A binder for this site on the DUF1059 domain-containing protein from Actinomycetota has to meet two kinds of chemistry on one mostly helical surface. Flexible methionines and aromatic rings offer nonpolar area to bury, while the charged and amide side chains beside them need new partners when they lose contact with water.

Target sequence: MKSMTCNQLGGACEQIFSGETFDELASQSQRHGKEMFGANDGPHMAAMGKMMELMNSGEMDSWMAARKAEFEAL

The starting binder is a nanobody (VHH) of 113 residues: EVQLVESGGGVVQPGGSLRLSCVASRITFEDHMFAWYRQTPGNQRDWLATIFTDDFKFYADSVKGRFTVSRDNAKNTVYLQMNSLRPEDTALYYCRDFFADYWGQGTLVTVSS

In silico complex, binder last:
């Protein structure tokens, strides 16, 4: 069982996600994001803007690889 | 685990339209964000659009106004509607779950006169 926070996965809060695989944490993070966007949460929408910048700059793959490496090291 | 299959590519004339499809399996589709990218040989993949819900969509400046991303949760499918196509839109098009580090084979779009 490994844990990462919403902030570590590109969000804006300290919500903890736990699971045996990175995909489990990623799915929980996306569900949390859906709830926050539905509530018009400013900090999570700003965090999404930064993630779009990573996609637009071509840095997303590098960022994701680092997150997966952090998960594997736990 | 998420698996995504792209389809709908083909050959069109400049000014034409195409709709690409991306069918997902083995996920809680409605909870996931999906993105479209494209790539020409020897170049980095370019981000085009991201969709979370029909109310939360994001576009790269290069395609804003011409491309529309949408989703059909009942069919586990994401769409990219491409209008006013130009020769510069010729590329291999990919969809991907936001957190995926895997690329599928893509679907080829060729825009030629």
């Amino acid at each position: 069982m490994k844990s990462m926070t919403c902030n570590q996965l590109g969000g804006a809060c300290e919500q903890i996600f736990s699971g045996e695989t990175f995909d489990e944490l990623a799915s929980q993070s996306q569900r949390h994001g859906k709830e926050m966007f539905g509530a018009n949460d400013g900090p999570h929408m700003a965090a999404m803007g930064k993630m779009m910048e990573l996609m637009n700059s071509g840095e997303m793959d590098s960022w994701m690889a680092a997150r997966k490496a952090e998960f594997e090291a736990l | 685990e998420v698996q995504l299959v792209e389809s709908g590519g083909g050959v069109v004339q400049p000014g034409g339209s195409l709709r690409l499809s991306c069918v997902a399996s083995r996920i809680t589709f409605e909870d996931h964000m999906f993105a479209w990218y494209r790539q020409t040989p020897g170049n980095q993949r370019d981000w085009l659009a991201t969709i979370f819900t029909d109310d939360f969509k994001f576009y790269a400046d290069s395609v804003k106004g011409r491309f529309t991303v949408s989703r059909d949760n009942a069919k586990n499918t994401v769409y990219l509607q491409m209008n006013s196509l130009r020769p510069e839109d010729t590329a291999l098009y990919y969809c991907r779950d936001f957190f995926a580090d895997y690329w599928g084979q893509g679907t080829l779009v060729t825009v030629s006169s």

All structures and binding changes described here are computed predictions, not experimental observations. Numbering is sequential along each chain and follows no antibody scheme.

At the start, the binder's CDR1 meets target Gln30, Arg31 and Lys34, and CDR2 covers target Phe37 and nearby methionines. CDR3 supplies Phe98 and Phe99, flanked by the charged Arg96 and Asp101. Each variant is made from, and compared with, the working design, meaning the best one so far.

## K57T/F58Y

The model suggests that K57T/F58Y leaves affinity where it was. Binder position 57 has no stable partner as either lysine or threonine, and Tyr58 lies against target Met48 and Met52 just as phenylalanine does. Elsewhere, binder Glu30 loses its backbone hydrogen bond to target Lys34. Neither mutation is kept.

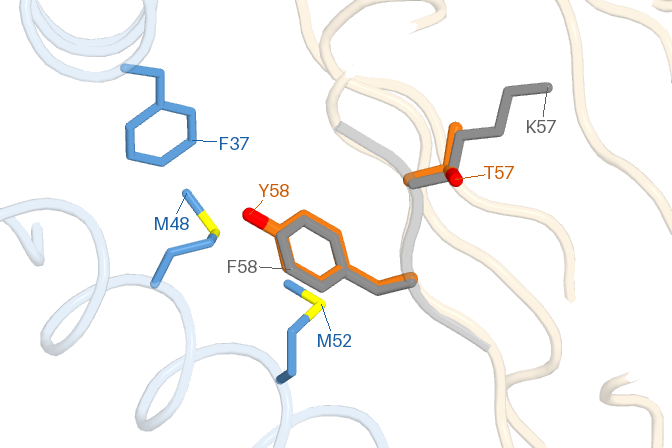
F58Y and K57T near target Phe37, Met48 and Met52, with old side chains gray, new ones orange and target residues blue. Dashes in these pictures mark polar contacts in a single prediction; the text follows the consensus of the predictions, so the two can differ.

## D31E/T50L/F56Y/F98I

Against the working design, D31E/T50L/F56Y/F98I is predicted to make a poorer binder. Binder Phe98 spans target Met51, Met52, Met55 and Met60, whereas isoleucine reaches only Met55. Binder Glu31 keeps the salt bridge to target Arg31 but not to Lys34. These losses may outweigh the new contact of binder Leu50 with target Met55 and the hydrogen bond from binder Tyr56 to the target's Phe37 backbone. The variant is dropped.

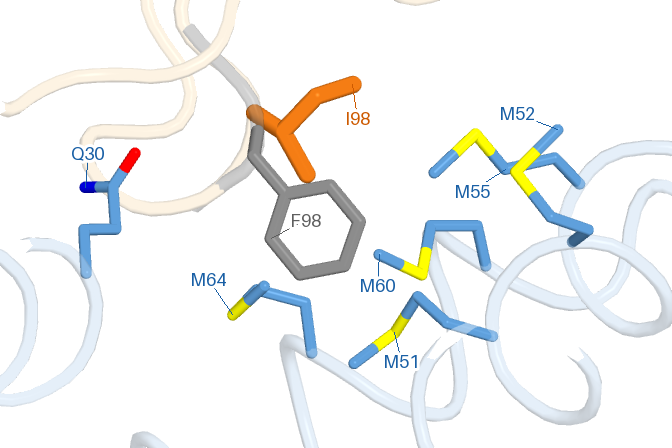
F98I among target Met51, Met52, Met55 and Met60.

## F99Y

With F99Y on the binder, computed binding is flat. The tyrosine hydrogen-bonds to the backbone of target Leu9 and stays against Phe22, Ala26, Gln30 and Met64, but gives up packing with Leu9 and Trp63. The polar gain plausibly just offsets the nonpolar loss, and the binder keeps Phe99.

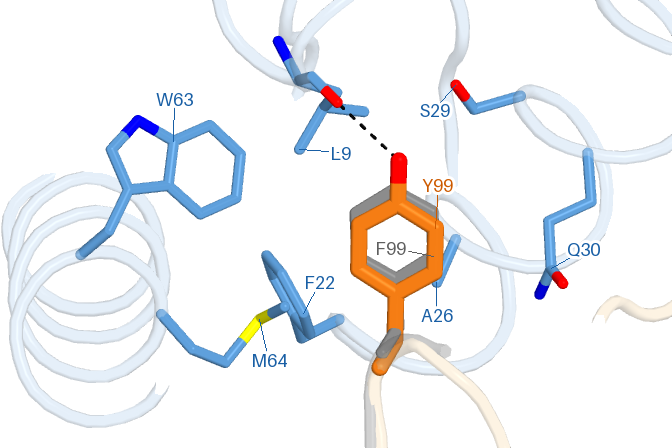
F99Y beside target Leu9, Phe22, Gln30 and Trp63.

## A100L

The model suggests that A100L leaves affinity unchanged. Leucine reaches target Asp23 and Ala26, where alanine has no lasting contact, and binder Tyr102 gains a hydrogen bond to that aspartate. Meanwhile binder Phe52 leaves target Gly33 and Lys34, replacing binder Met33 against target Met48. The added contacts bring no net benefit, and the mutation is not adopted.

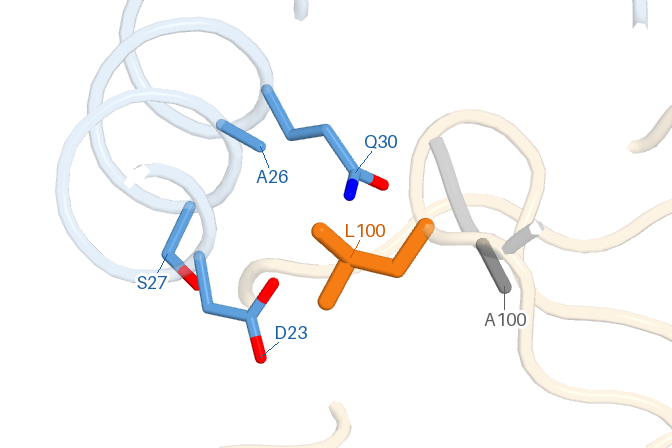
A100L near target Asp23, Ala26 and Ser27.

## T28N/D31E/M33N/D101Y

T28N/D31E/M33N/D101Y is predicted to bind less well than the working design. Binder Asn33 trades nonpolar contact with target Met48 for hydrogen bonds to Gln30 and Lys34. Binder Tyr101 bonds to the target backbone at Asp61 and Ala65, while binder position 28 stays out of contact. The salt bridges from binder positions 31 and 101 to target Lys34 and Lys68 disappear. New hydrogen bonds may not repay these losses, since polar groups must shed water to form them. None of the mutations is retained.

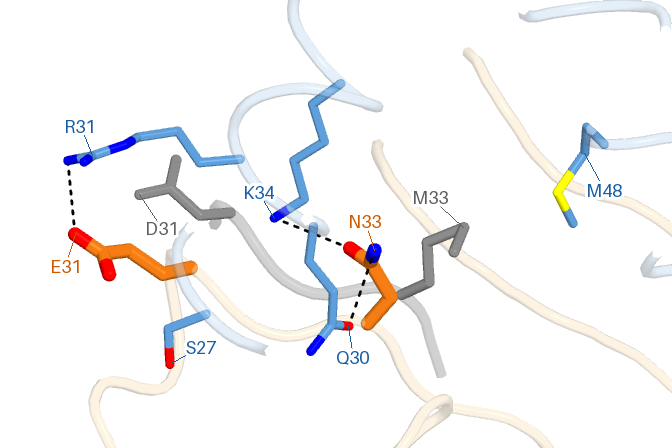
D31E and M33N with target Gln30, Arg31, Lys34 and Met48.

## T50W/D97Q

With T50W/D97Q, modelled binding goes down. Binder Trp50 extends from target Met52 to Met48 and Met55, but binder Gln97 loses the aspartate's hydrogen bond to target Gln30, which now bonds to the backbone of binder Phe98. Binder Phe99 also shifts from target Leu9 and Phe22 toward Met51. Either the bulky indole or the missing aspartate could be responsible, and both mutations are discarded.

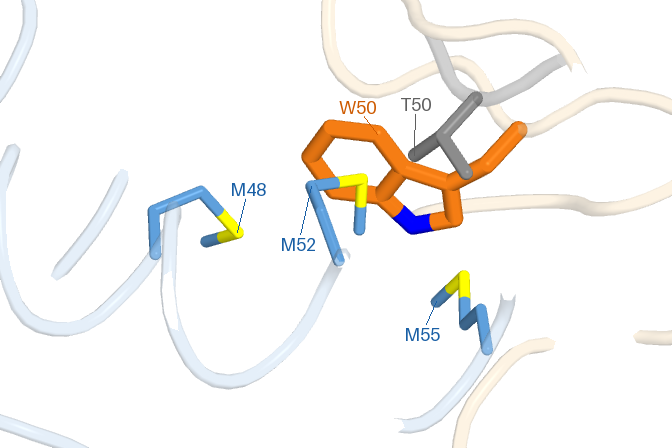
T50W against target Met48, Met52 and Met55.

## R96H

The model suggests that R96H lowers affinity. Binder Arg96 forms a salt bridge with target Asp61, whereas histidine, shorter and mostly neutral, finds no stable partner. Binder His32 also loses packing with target Ser27, and binder Phe99 with target Leu9 and Trp63, so the charge pair may help seat the loops. The arginine stays.

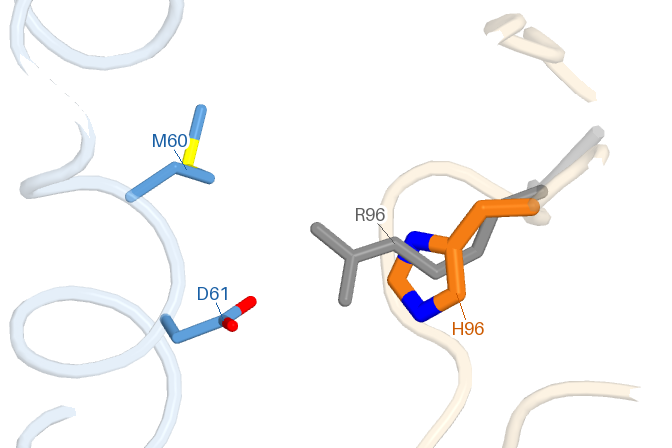
R96H near target Met60 and Asp61.

## M33F/F58Y

Against the working design, M33F/F58Y is predicted to make a better binder. Binder Phe33 keeps the backbone hydrogen bond to target Gln30 and, in place of methionine's contact with target Met48, lays its ring along Gln30, Gly33, Lys34 and Phe37. Glycine leaves a helix surface open, which suits a flat ring. Binder Phe52 moves over to target Met48 and Met52, which binder position 58 touches as before.

Since F58Y made no difference alongside K57T, M33F is the likelier cause, though it is not tested alone. Both mutations enter the working design.

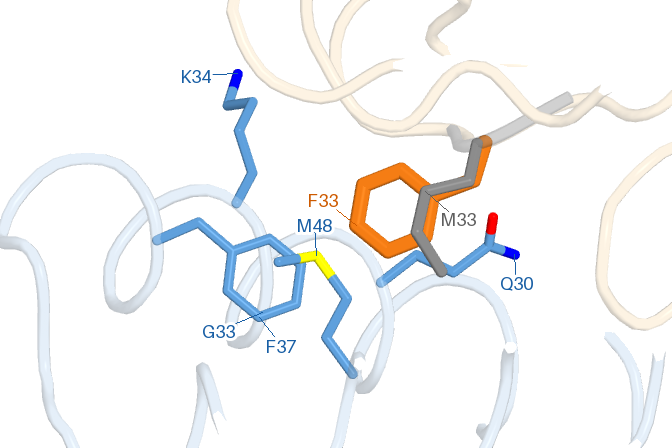
M33F beside target Gln30, Gly33, Lys34 and Phe37.

## F33L/T50A/Y58F/D101S

With F33L/T50A/Y58F/D101S, computed binding falls. Binder Leu33 turns to target Met48, leaving the surface around target Gly33 to binder Phe52 again. Binder Ala50 loses target Met55 and only grazes Met52, while binder Ser101 gives up the salt bridge to target Lys68. Binder position 58 keeps its partners. Smaller side chains probably fill the interface less well, although their effects cannot be separated. The working design stands.

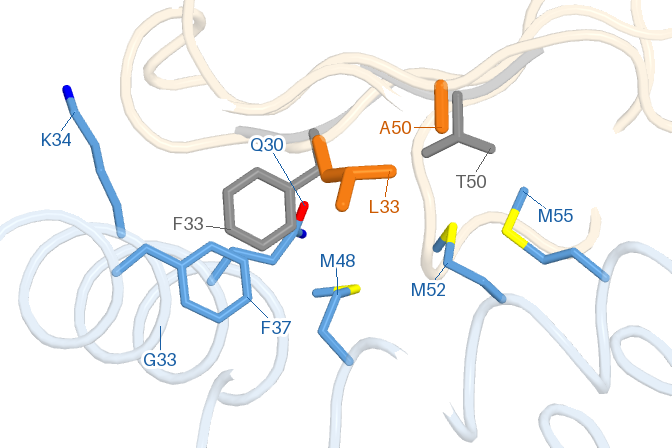
F33L and T50A with target Gly33, Phe37, Met48, Met52 and Met55.

## F56H

The model suggests that F56H leaves affinity about where it was. Histidine rests against target Phe37, Met45 and Met48, as phenylalanine does, so a flat ring may matter more here than strong hydrophobicity. The binder retains Phe56.

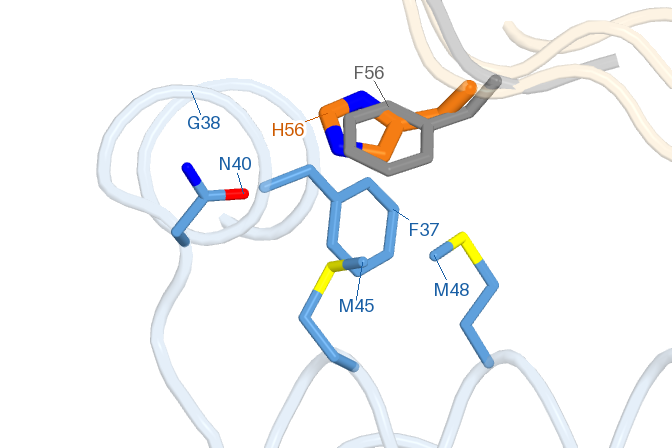
F56H near target Phe37, Met45 and Met48.

## F99L

F99L is predicted to bind about as well as the working design. Leucine holds target Gln30 and Trp63 but no longer reaches Phe22, Ala26 or Met64. Among other shifts, binder Phe98 picks up target Met48 and Met52, and binder Tyr102 hydrogen-bonds to target Asp23, which may compensate. An aromatic ring appears dispensable here, but the mutation is not taken up.

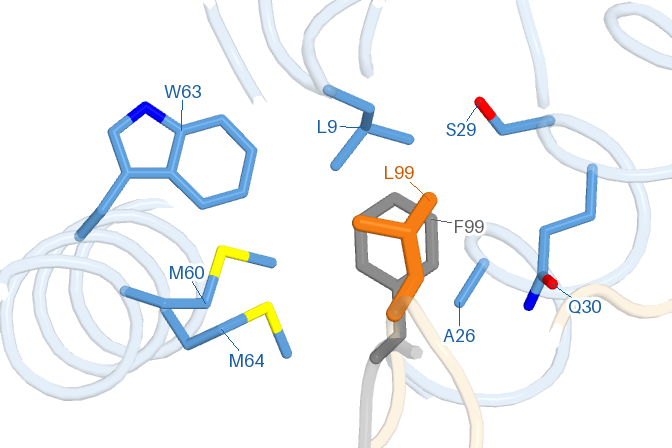
F99L among target Ala26, Gln30, Trp63 and Met64.

## F52I/F98V/F99L/A100L

With F52I/F98V/F99L/A100L, predicted binding goes up. Binder Ile52 keeps target Phe37 and Met48 while releasing Met52, and binder Val98 retains only target Met55. Binder Leu99 touches target Gln30, Met51 and Trp63. Target Asp23 gains contact with binder Leu100 and a hydrogen bond from binder Tyr102, while binder Phe33 exchanges target Phe37 for Met48.

F99L and A100L were each neutral alone, so the gain may come from the other mutations or from how the smaller side chains fit together. The contacts do not settle this. All four are carried forward.

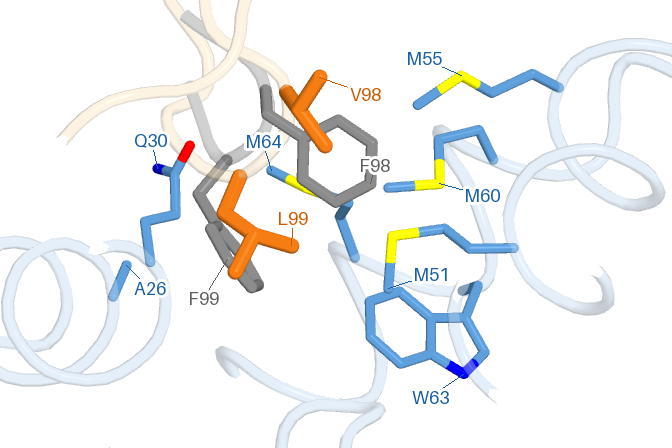
F99L and F98V with target Gln30, Met51, Met55 and Trp63.

## D31E/V98T/L99A/D101S

The model suggests that D31E/V98T/L99A/D101S leaves affinity far lower than before. Binder Ala99 still meets target Gln30 but falls short of Met51 and Trp63, and binder Thr98 brings a polar group to its contact with target Met55. Binder Glu31 and Ser101 lose the salt bridges to target Lys34 and Lys68, respectively. Losing nonpolar burial and charge pairing together could explain the large drop. The variant is set aside.

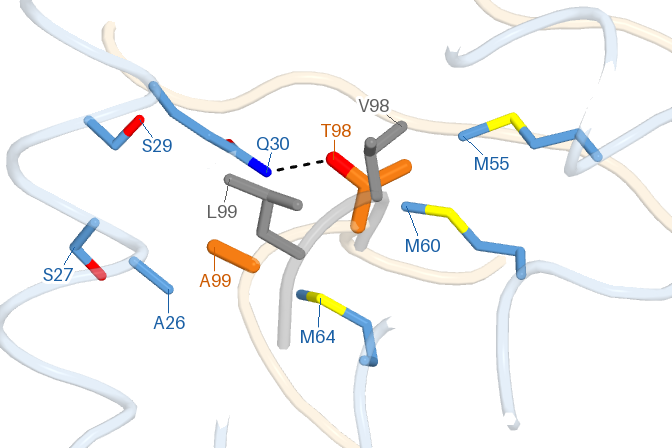
L99A and V98T near target Ala26, Gln30, Met55 and Met64.

## F56T/L100D

Against the working design, F56T/L100D is predicted to make a much poorer binder. The model cannot place this variant reliably, so only the old contacts offer clues. Threonine removes the ring that covers target Phe37 and Met45, and aspartate would put a negative charge where binder Leu100 meets target Asp23. Either could destabilize the complex, and neither is kept.

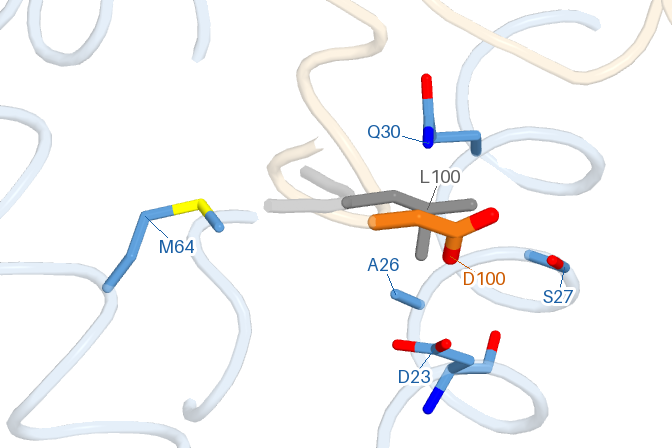
L100D, with the variant laid onto the earlier design's pose, near target Asp23 and Ala26.

## F33Y/L99Y/D101E/Y102W

With F33Y/L99Y/D101E/Y102W, modelled binding stays level. Binder Tyr33 adds hydrogen bonds to the target backbone at Gln30 and Lys34, and binder Tyr99 does so at target Leu9. However, binder Trp102 loses the hold on target Asp23, and binder Glu101 loses the bridge to target Lys68 while remaining near the like-charged Asp61. Gains and losses seem to cancel, and the working design is unchanged.

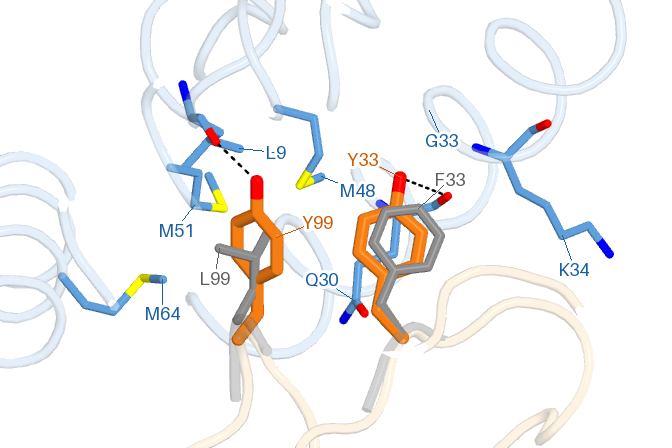
L99Y and F33Y with target Leu9, Gln30, Lys34 and Met51.

## D101G

The model suggests that D101G raises affinity. In the working design, binder Asp101 pairs with target Lys68 but also sits near target Asp61. Glycine removes both attraction and repulsion, and merely brushes target Met64. The carboxylate may cost more than its bridge returns, or glycine may let the loop relax. Serine and tyrosine also removed the charge, but alongside other mutations that could mask a benefit. Gly101 joins the working design.

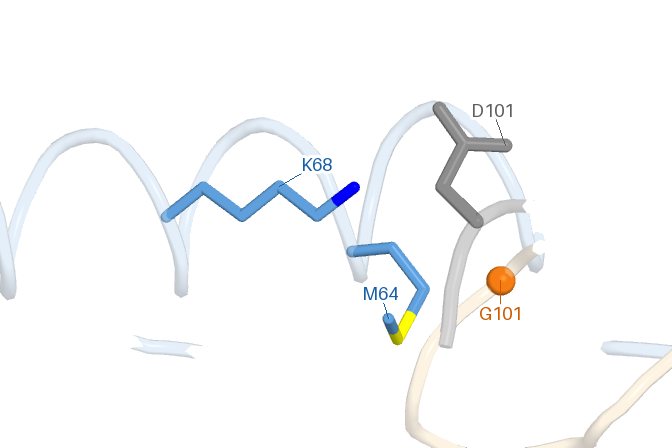
D101G near target Met64 and Lys68.

## R96H with Gly101 present

On this working design, R96H is predicted to give a poorer binder. Histidine makes only glancing contact with target Asp61 in place of the salt bridge, and binder Leu99 loses target Trp63. This repeats the earlier result in a different CDR3, supporting the inference that the arginine anchors the loop. Arg96 is retained.

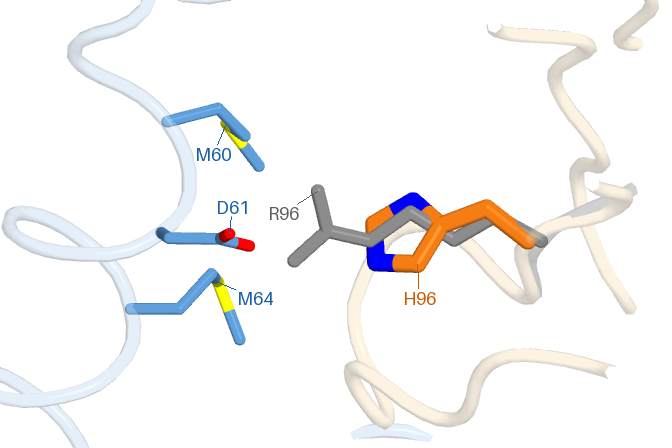
R96H beside target Met60, Asp61 and Met64.

## The resulting design

The best design overall carries M33F/F52I/F58Y/F98V/F99L/A100L/D101G. It is predicted to bind far better than the start, with a confidently modelled interface.

Final sequence: EVQLVESGGGVVQPGGSLRLSCVASRITFEDHFFAWYRQTPGNQRDWLATIITDDFKYYADSVKGRFTVSRDNAKNTVYLQMNSLRPEDTALYYCRDVLLGYWGQGTLVTVSS

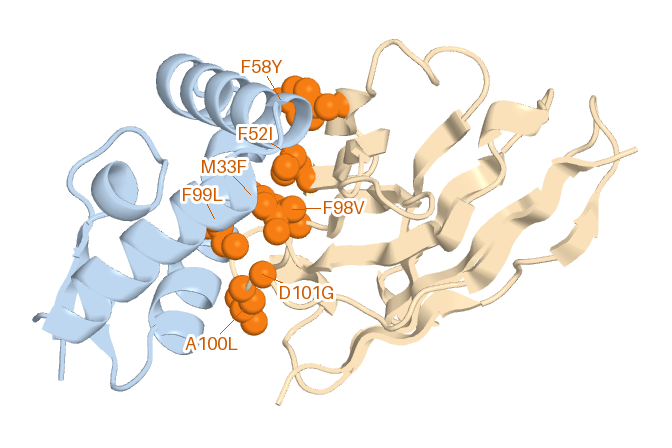
The whole final complex, with the target pale blue, the binder pale orange and side chains that differ from the start as orange spheres.

## What this target wants

The predictions favor an aromatic ring at binder position 33, against the target helix around Gln30 and Gly33. Binder Trp47, Thr50, Ile52, Phe56, Tyr58 and Val98 cover target Phe37 and the methionines, with histidine tolerated at 56 and either phenylalanine or tyrosine at 58. Binder position 99 suits leucine or an aromatic residue. Extra bulk is not consistently rewarded, since aliphatic residues at binder positions 52, 98, 99 and 100 are favored as a set.

Among polar contacts, the clearest preference is for binder Arg96 opposite target Asp61. The favored interface also pairs binder Asp31 with target Arg31 and Lys34, binder His32 and Asp97 with target Gln30, and binder Tyr102 with target Asp23. At binder position 101, glycine is preferred to aspartate despite the lost salt bridge.

The predictions argue most directly against R96H. They also discourage D31E, T50W/D97Q, L99A and F56T/L100D, although these appear only in combinations. Added hydrogen bonds offer little here when they come at the expense of nonpolar fit or a well-placed charge pair.